# Fitting a nanobody to a helical site on a Daphnia caspase domain

A protein surface that mixes greasy and charged side chains poses a double problem: a binder must cover the nonpolar ones closely without stranding the polar ones away from water. The site studied here, on a caspase family p20 domain-containing protein from Daphnia, was such a surface. It was mostly helical, with leucine and methionine set among lysine, arginine and glutamate. The binder was a 126-residue nanobody (VHH). All structures and effects on binding came from computation, not from experiment.

Target sequence: MNFEKFNGNIVGQRIGSEKDVIHLDQLLQQLGYKVIIKSDLTWMEMNDELESFTKSEDHIVADSVIVAVMSHGKSGTHDEGTLIYTKDCKFFSSEDLLRRFNNLNCPLLKGKPKIFFFQFCRGDNIDIGHRVSPIIFQSGRTVTDGNPVPTSPTEIERSYGDMLITYSTLPGYVSYREESEGTWFIKALSLTFMRDAHECHVDRLLQIVDEQIRHWTGTKNGKQTLEIIKRGFNRKFYFNPGLWK

Starting nanobody: EVQLVESGGGLVQAGDSLRLSCTASGRLSRRDGIAWFRQAPGKEREFVSVIISIILFTDYADSVRGRFSISADSAKNTVYLQMNSLKPEDTAVYYCAVLIPENYLEYYDPNKLKHWGQGTQVTVSS

Residues were numbered sequentially along each chain, without an antibody numbering scheme. Each trial made one swap in the best design so far and was judged against that design.

## CDR3 near the target's Leu191 and Lys187

Trial 1 made the swap L105I in CDR3, and predicted binding was weaker. The binder's Leu105 had rested against the target's Leu191 and Gln212, whereas the variant could not be placed reliably on the target. Isoleucine has the same atoms as leucine but branches next to the backbone, so it may have been less able to reach this surface. Leucine stayed.

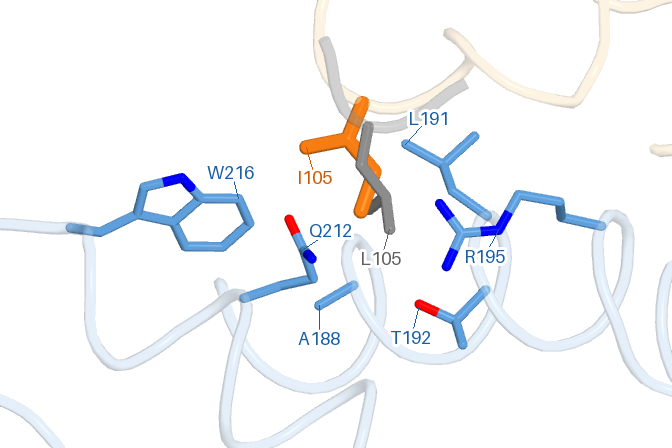
L105I is shown near the target's Leu191 and Gln212, with the old side chain in gray, the new one in orange and target residues in blue. Here and below, any dashes link polar atoms that lie close in one sampled model; the discussion ignores those that don't recur across predictions.

In trial 2, Y107D, also in CDR3, made predicted binding far weaker. The binder's Tyr107 had lain against the target's Lys187 and hydrogen-bonded to it; with aspartate, no dependable complex emerged. An acid might seem a natural partner for lysine, but this short side chain probably could not replace the ring and the hydroxyl at its tip. The swap was dropped.

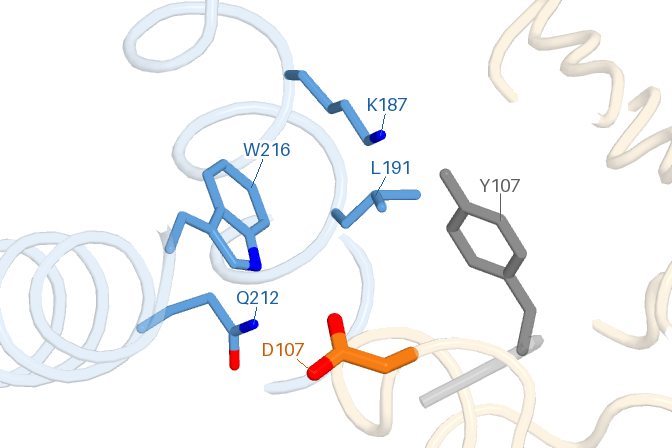
Y107D is overlaid on the earlier design's pose, near the target's Lys187 and Leu191.

## The nonpolar stretch of CDR2

The swap in trial 3, L56M, left predicted binding about the same. Methionine touched the target's Ile22 and Gln26, just as leucine had. This spot seemed to accept either nonpolar shape, and with nothing gained, the binder kept Leu56.

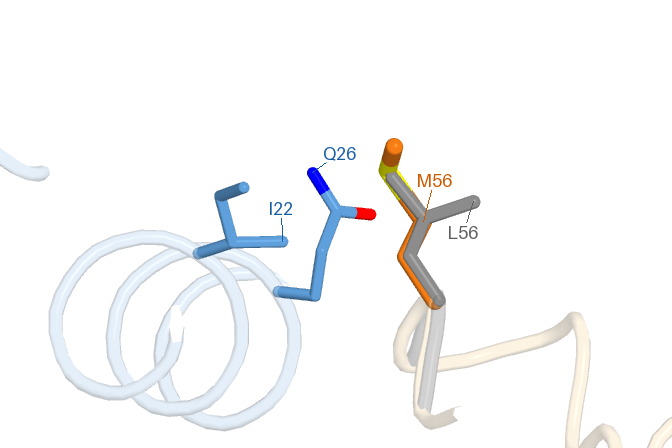
L56M is shown beside the target's Ile22 and Gln26.

Trial 4 tested I55L, which gave stronger predicted binding. The binder's Ile55 had contacted the target's Gln26 and Met194. Leucine retained those neighbors and added Leu27, Ser190 and Leu191, bridging two helical stretches of the target. Moving the branch one carbon outward apparently let the side chain settle farther in among nonpolar groups. This became the best design so far.

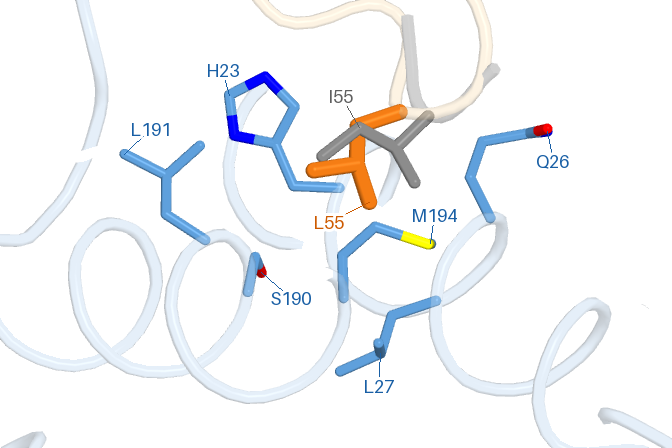
I55L is shown among the target's Gln26, Leu27, Ser190, Leu191 and Met194.

Next door, I54H in trial 5 produced much weaker predicted binding and was discarded. The binder's Ile54 had sat against the target's Gln30 and Met194, while the histidine variant had no trustworthy position. A flat, polar imidazole was plausibly a poor replacement for hydrocarbon beside the methionine.

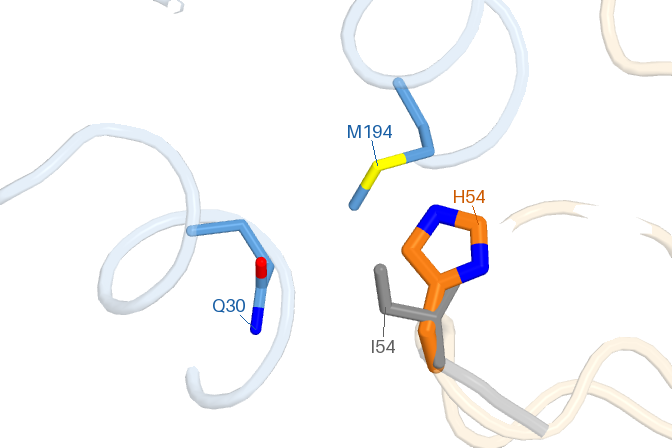
I54H is placed on the earlier design's pose, beside the target's Gln30 and Met194.

## CDR3 and CDR1 across the helical face

With P101W in trial 6, predicted binding became far weaker. The binder's Pro101, in CDR3, had leaned on the target's Arg195. Tryptophan can stack well against arginine, yet this variant yielded no reliable complex. Proline restricts the backbone, so its removal may have altered the loop, whatever the large new ring offered. Proline was retained.

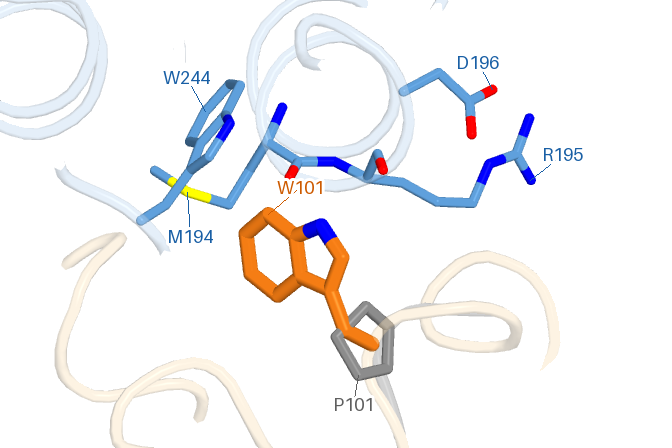
P101W is overlaid on the earlier design's pose, near the target's Met194, Arg195 and Trp244.

Trial 7 introduced R30I in CDR1, and predicted binding was again much weaker. The binder's Arg30 had only grazed the target's Gln30, but the variant's placement was uncertain. So light a contact did not explain so large a loss. The swap was not kept.

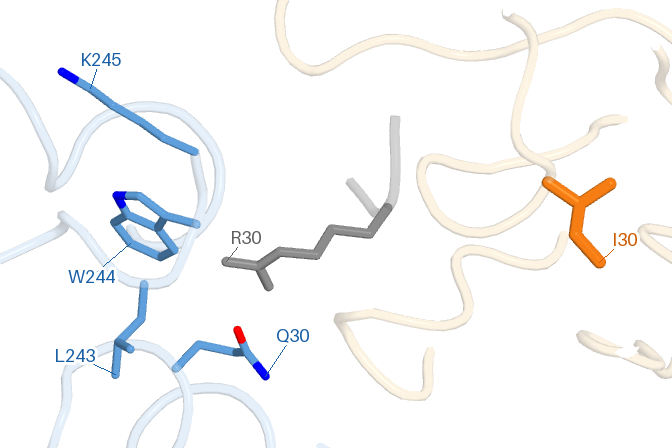
R30I is set on the earlier design's pose, near the target's Gln30, Trp244 and Lys245.

Y107R, in trial 8, also led to far weaker predicted binding. The binder's tyrosine had been hydrogen-bonded to the target's Lys187, and the arginine variant could not be positioned with confidence. Repulsion from the lysine was possible, but aspartate had fared badly too. A loss of tyrosine's particular shape and hydrogen bond fitted both results, and Tyr107 remained.

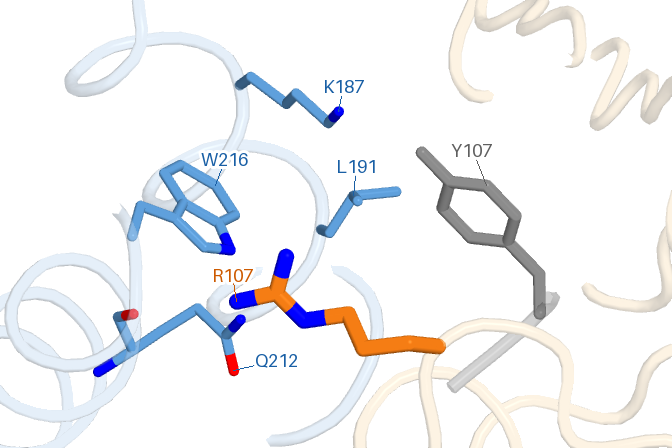
Y107R is overlaid on the earlier design's pose, near the target's Lys187 and Leu191.

Trial 9 tried P101S, for which predicted binding was much weaker. In place of the binder's proline resting on the target's Arg195, there was no well-defined complex. Since small serine had suffered as bulky tryptophan did, crowding alone was an unlikely cause. The compact ring and its hold on the CDR3 backbone seemed to matter, and Pro101 stayed.

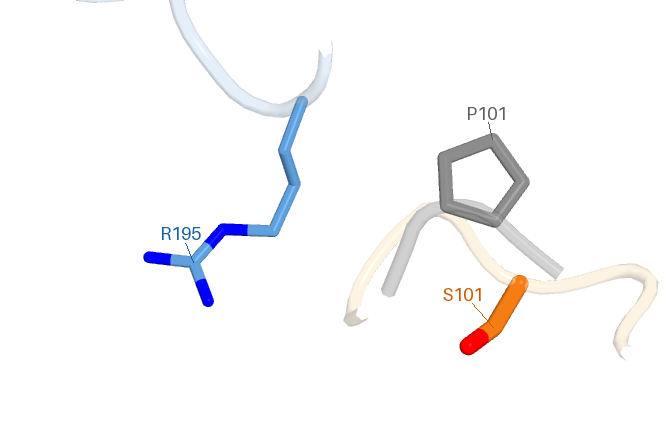
P101S is placed on the earlier design's pose, next to the target's Arg195.

In trial 10, the CDR1 swap R31Q made predicted binding far weaker. The binder's Arg31 had touched the target's Met194 and hydrogen-bonded to its backbone. Glutamine can also donate hydrogen bonds, but it is shorter and uncharged, and it gave no dependable arrangement. Arginine's reach or charge was probably needed, and the swap was rejected.

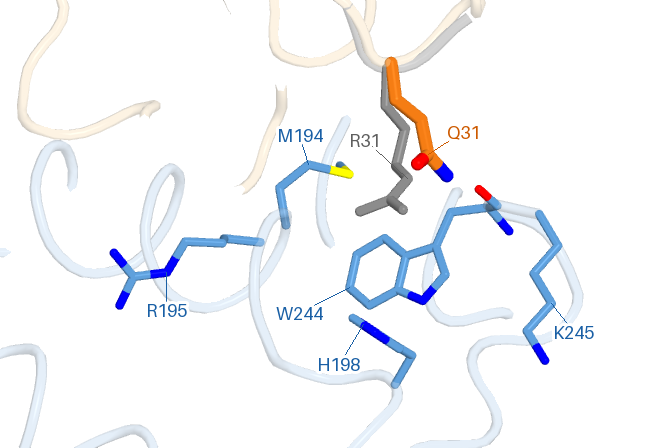
R31Q is overlaid on the earlier design's pose, near the target's Met194, Arg195 and His198.

R31M followed in trial 11, likewise with much weaker predicted binding. Methionine resembles the flexible stem of arginine, but its side chain could not donate a hydrogen bond to the backbone of the target's Met194. The modelled complex was unreliable, suggesting that the stem alone was not enough. The binder kept Arg31.

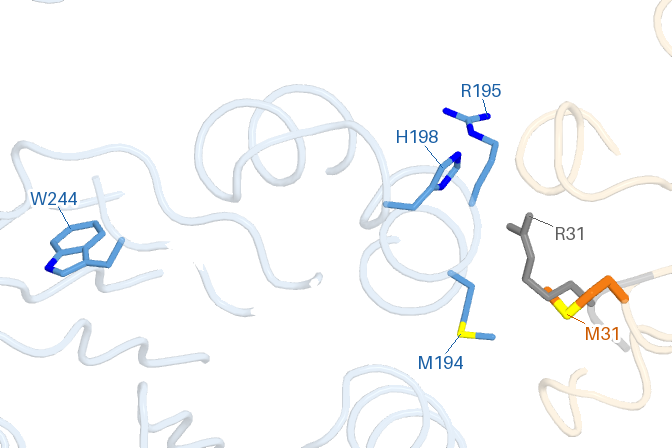
R31M is shown near the target's Met194, Arg195 and His198.

## Polar contacts of CDR2 and CDR1

Trial 12 made the swap D59P in CDR2, and far weaker predicted binding resulted. The binder's Asp59 had formed a salt bridge with the target's Lys187 while lying against the like-charged Glu181. The proline variant had no credible placement. Proline cannot donate a hydrogen bond and may have distorted the local backbone, so the loss could not simply be blamed on the missing salt bridge. The swap was set aside.

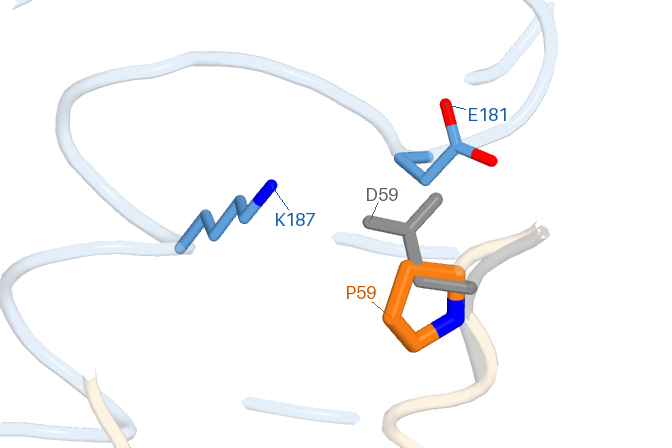
D59P is overlaid on the earlier design's pose, beside the target's Glu181 and Lys187.

Predicted binding with R31L, in trial 13, was much weaker as well. Leucine could in principle pack against the target's Met194, but it lacked arginine's hydrogen bond to that backbone, and no reliable complex was found. Together with glutamine and methionine, it pointed to a need for the long, charged donor. Arg31 remained in the binder.

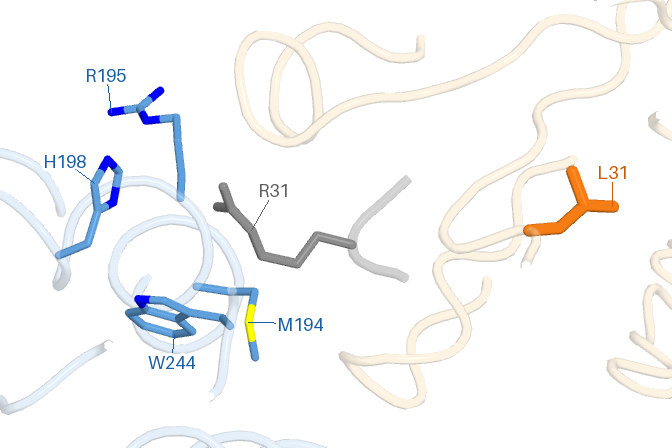
R31L is set on the earlier design's pose, near the target's Met194, Arg195 and His198.

Trial 14 tested D59S, and predicted binding was stronger. The binder gave up its salt bridge to the target's Lys187, but it also stopped holding a negative charge against Glu181. Serine hydrogen-bonded to that glutamate instead. Turning a repulsion into an attraction apparently outweighed the lost ion pair, a trade that proline's side chain could not have made. This variant, carrying I55L+D59S, became the best design so far.

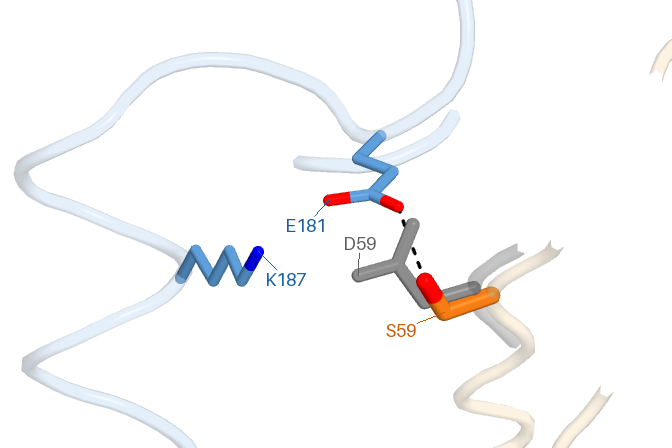
D59S is shown beside the target's Glu181 and Lys187.

## Packing around the target's Leu191

In trial 15, L55I restored the original CDR2 residue and made predicted binding weaker. Isoleucine still touched the target's Ser190 and Met194 and also met Gln26, but it lost the leucine's contacts with Leu27 and Leu191. The preference seen in trial 4 thus held with the binder's Ser59 present, supporting the inference that reaching those target leucines mattered. Leu55 was kept.

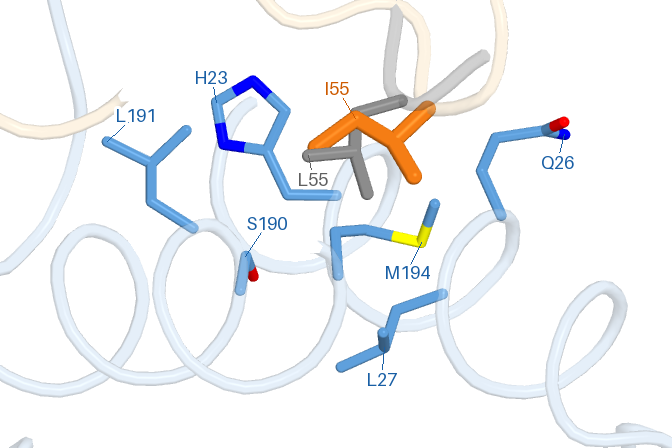
L55I is shown among the target's Gln26, Leu27, Ser190, Leu191 and Met194.

Trial 16 placed L105F in CDR3, giving stronger predicted binding. The binder's leucine had contacted the target's Leu191 and Gln212. Phenylalanine held on to both and extended to Ala188, Arg195 and Trp216. Its broad ring probably covered surface that leucine had left open, consistent with the poorer showing of compact, β-branched isoleucine. The swap was carried forward.

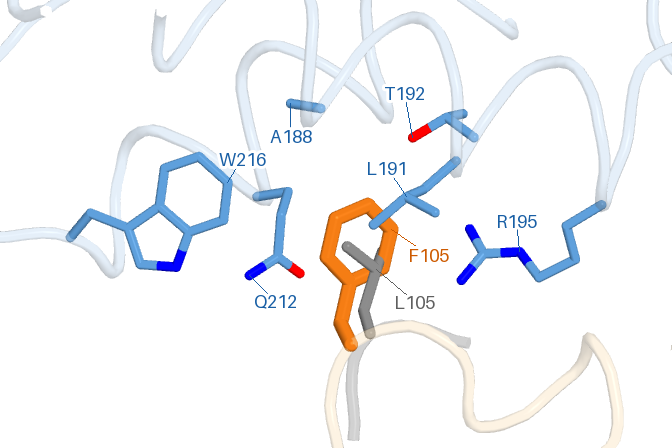
L105F is shown among the target's Ala188, Leu191, Arg195, Gln212 and Trp216.

## The interface as a whole

The best design overall carried I55L+D59S+L105F. Its predicted binding was far stronger than that of the starting nanobody, and its interface was modelled with confidence.

Final nanobody: EVQLVESGGGLVQAGDSLRLSCTASGRLSRRDGIAWFRQAPGKEREFVSVIISILLFTSYADSVRGRFSISADSAKNTVYLQMNSLKPEDTAVYYCAVLIPENYFEYYDPNKLKHWGQGTQVTVSS

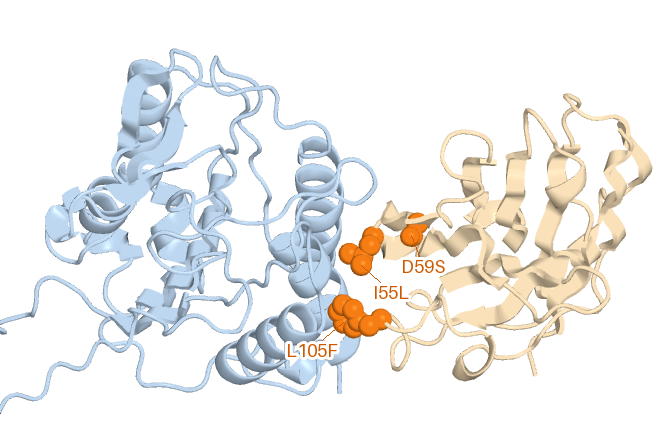
The whole final complex is shown with the target in pale blue, the binder in pale orange and the side chains that differ from the start as orange spheres.

The predictions favored close nonpolar packing around the target's Leu191 and Met194. In the binder, that meant isoleucine at 54, leucine at 55 to reach between the helices, and phenylalanine at 105 to spread toward the target's Trp216. Binder position 56 accepted leucine or methionine. The binder's Phe57 and Tyr104 also covered the target's Leu191, and its framework Arg65 hydrogen-bonded to the target's Ser180, but none of these was varied.

Around that core, the predictions favored specific polar partners: the binder's Arg31 for the backbone of the target's Met194 and Arg195, Tyr107 for the target's Lys187, and a small, neutral hydrogen-bond donor, Ser59, for the target's Glu181. They also favored keeping the binder's Pro101 against the target's Arg195, and its Arg30, which hydrogen-bonded to the target's Gln30 in the final model.

The choices to avoid in the binder, on these predictions, were isoleucine at 30, 55 or 105, histidine at 54, proline or an acid at 59, a charged replacement for Tyr107, an uncharged replacement for Arg31, and the loss of Pro101.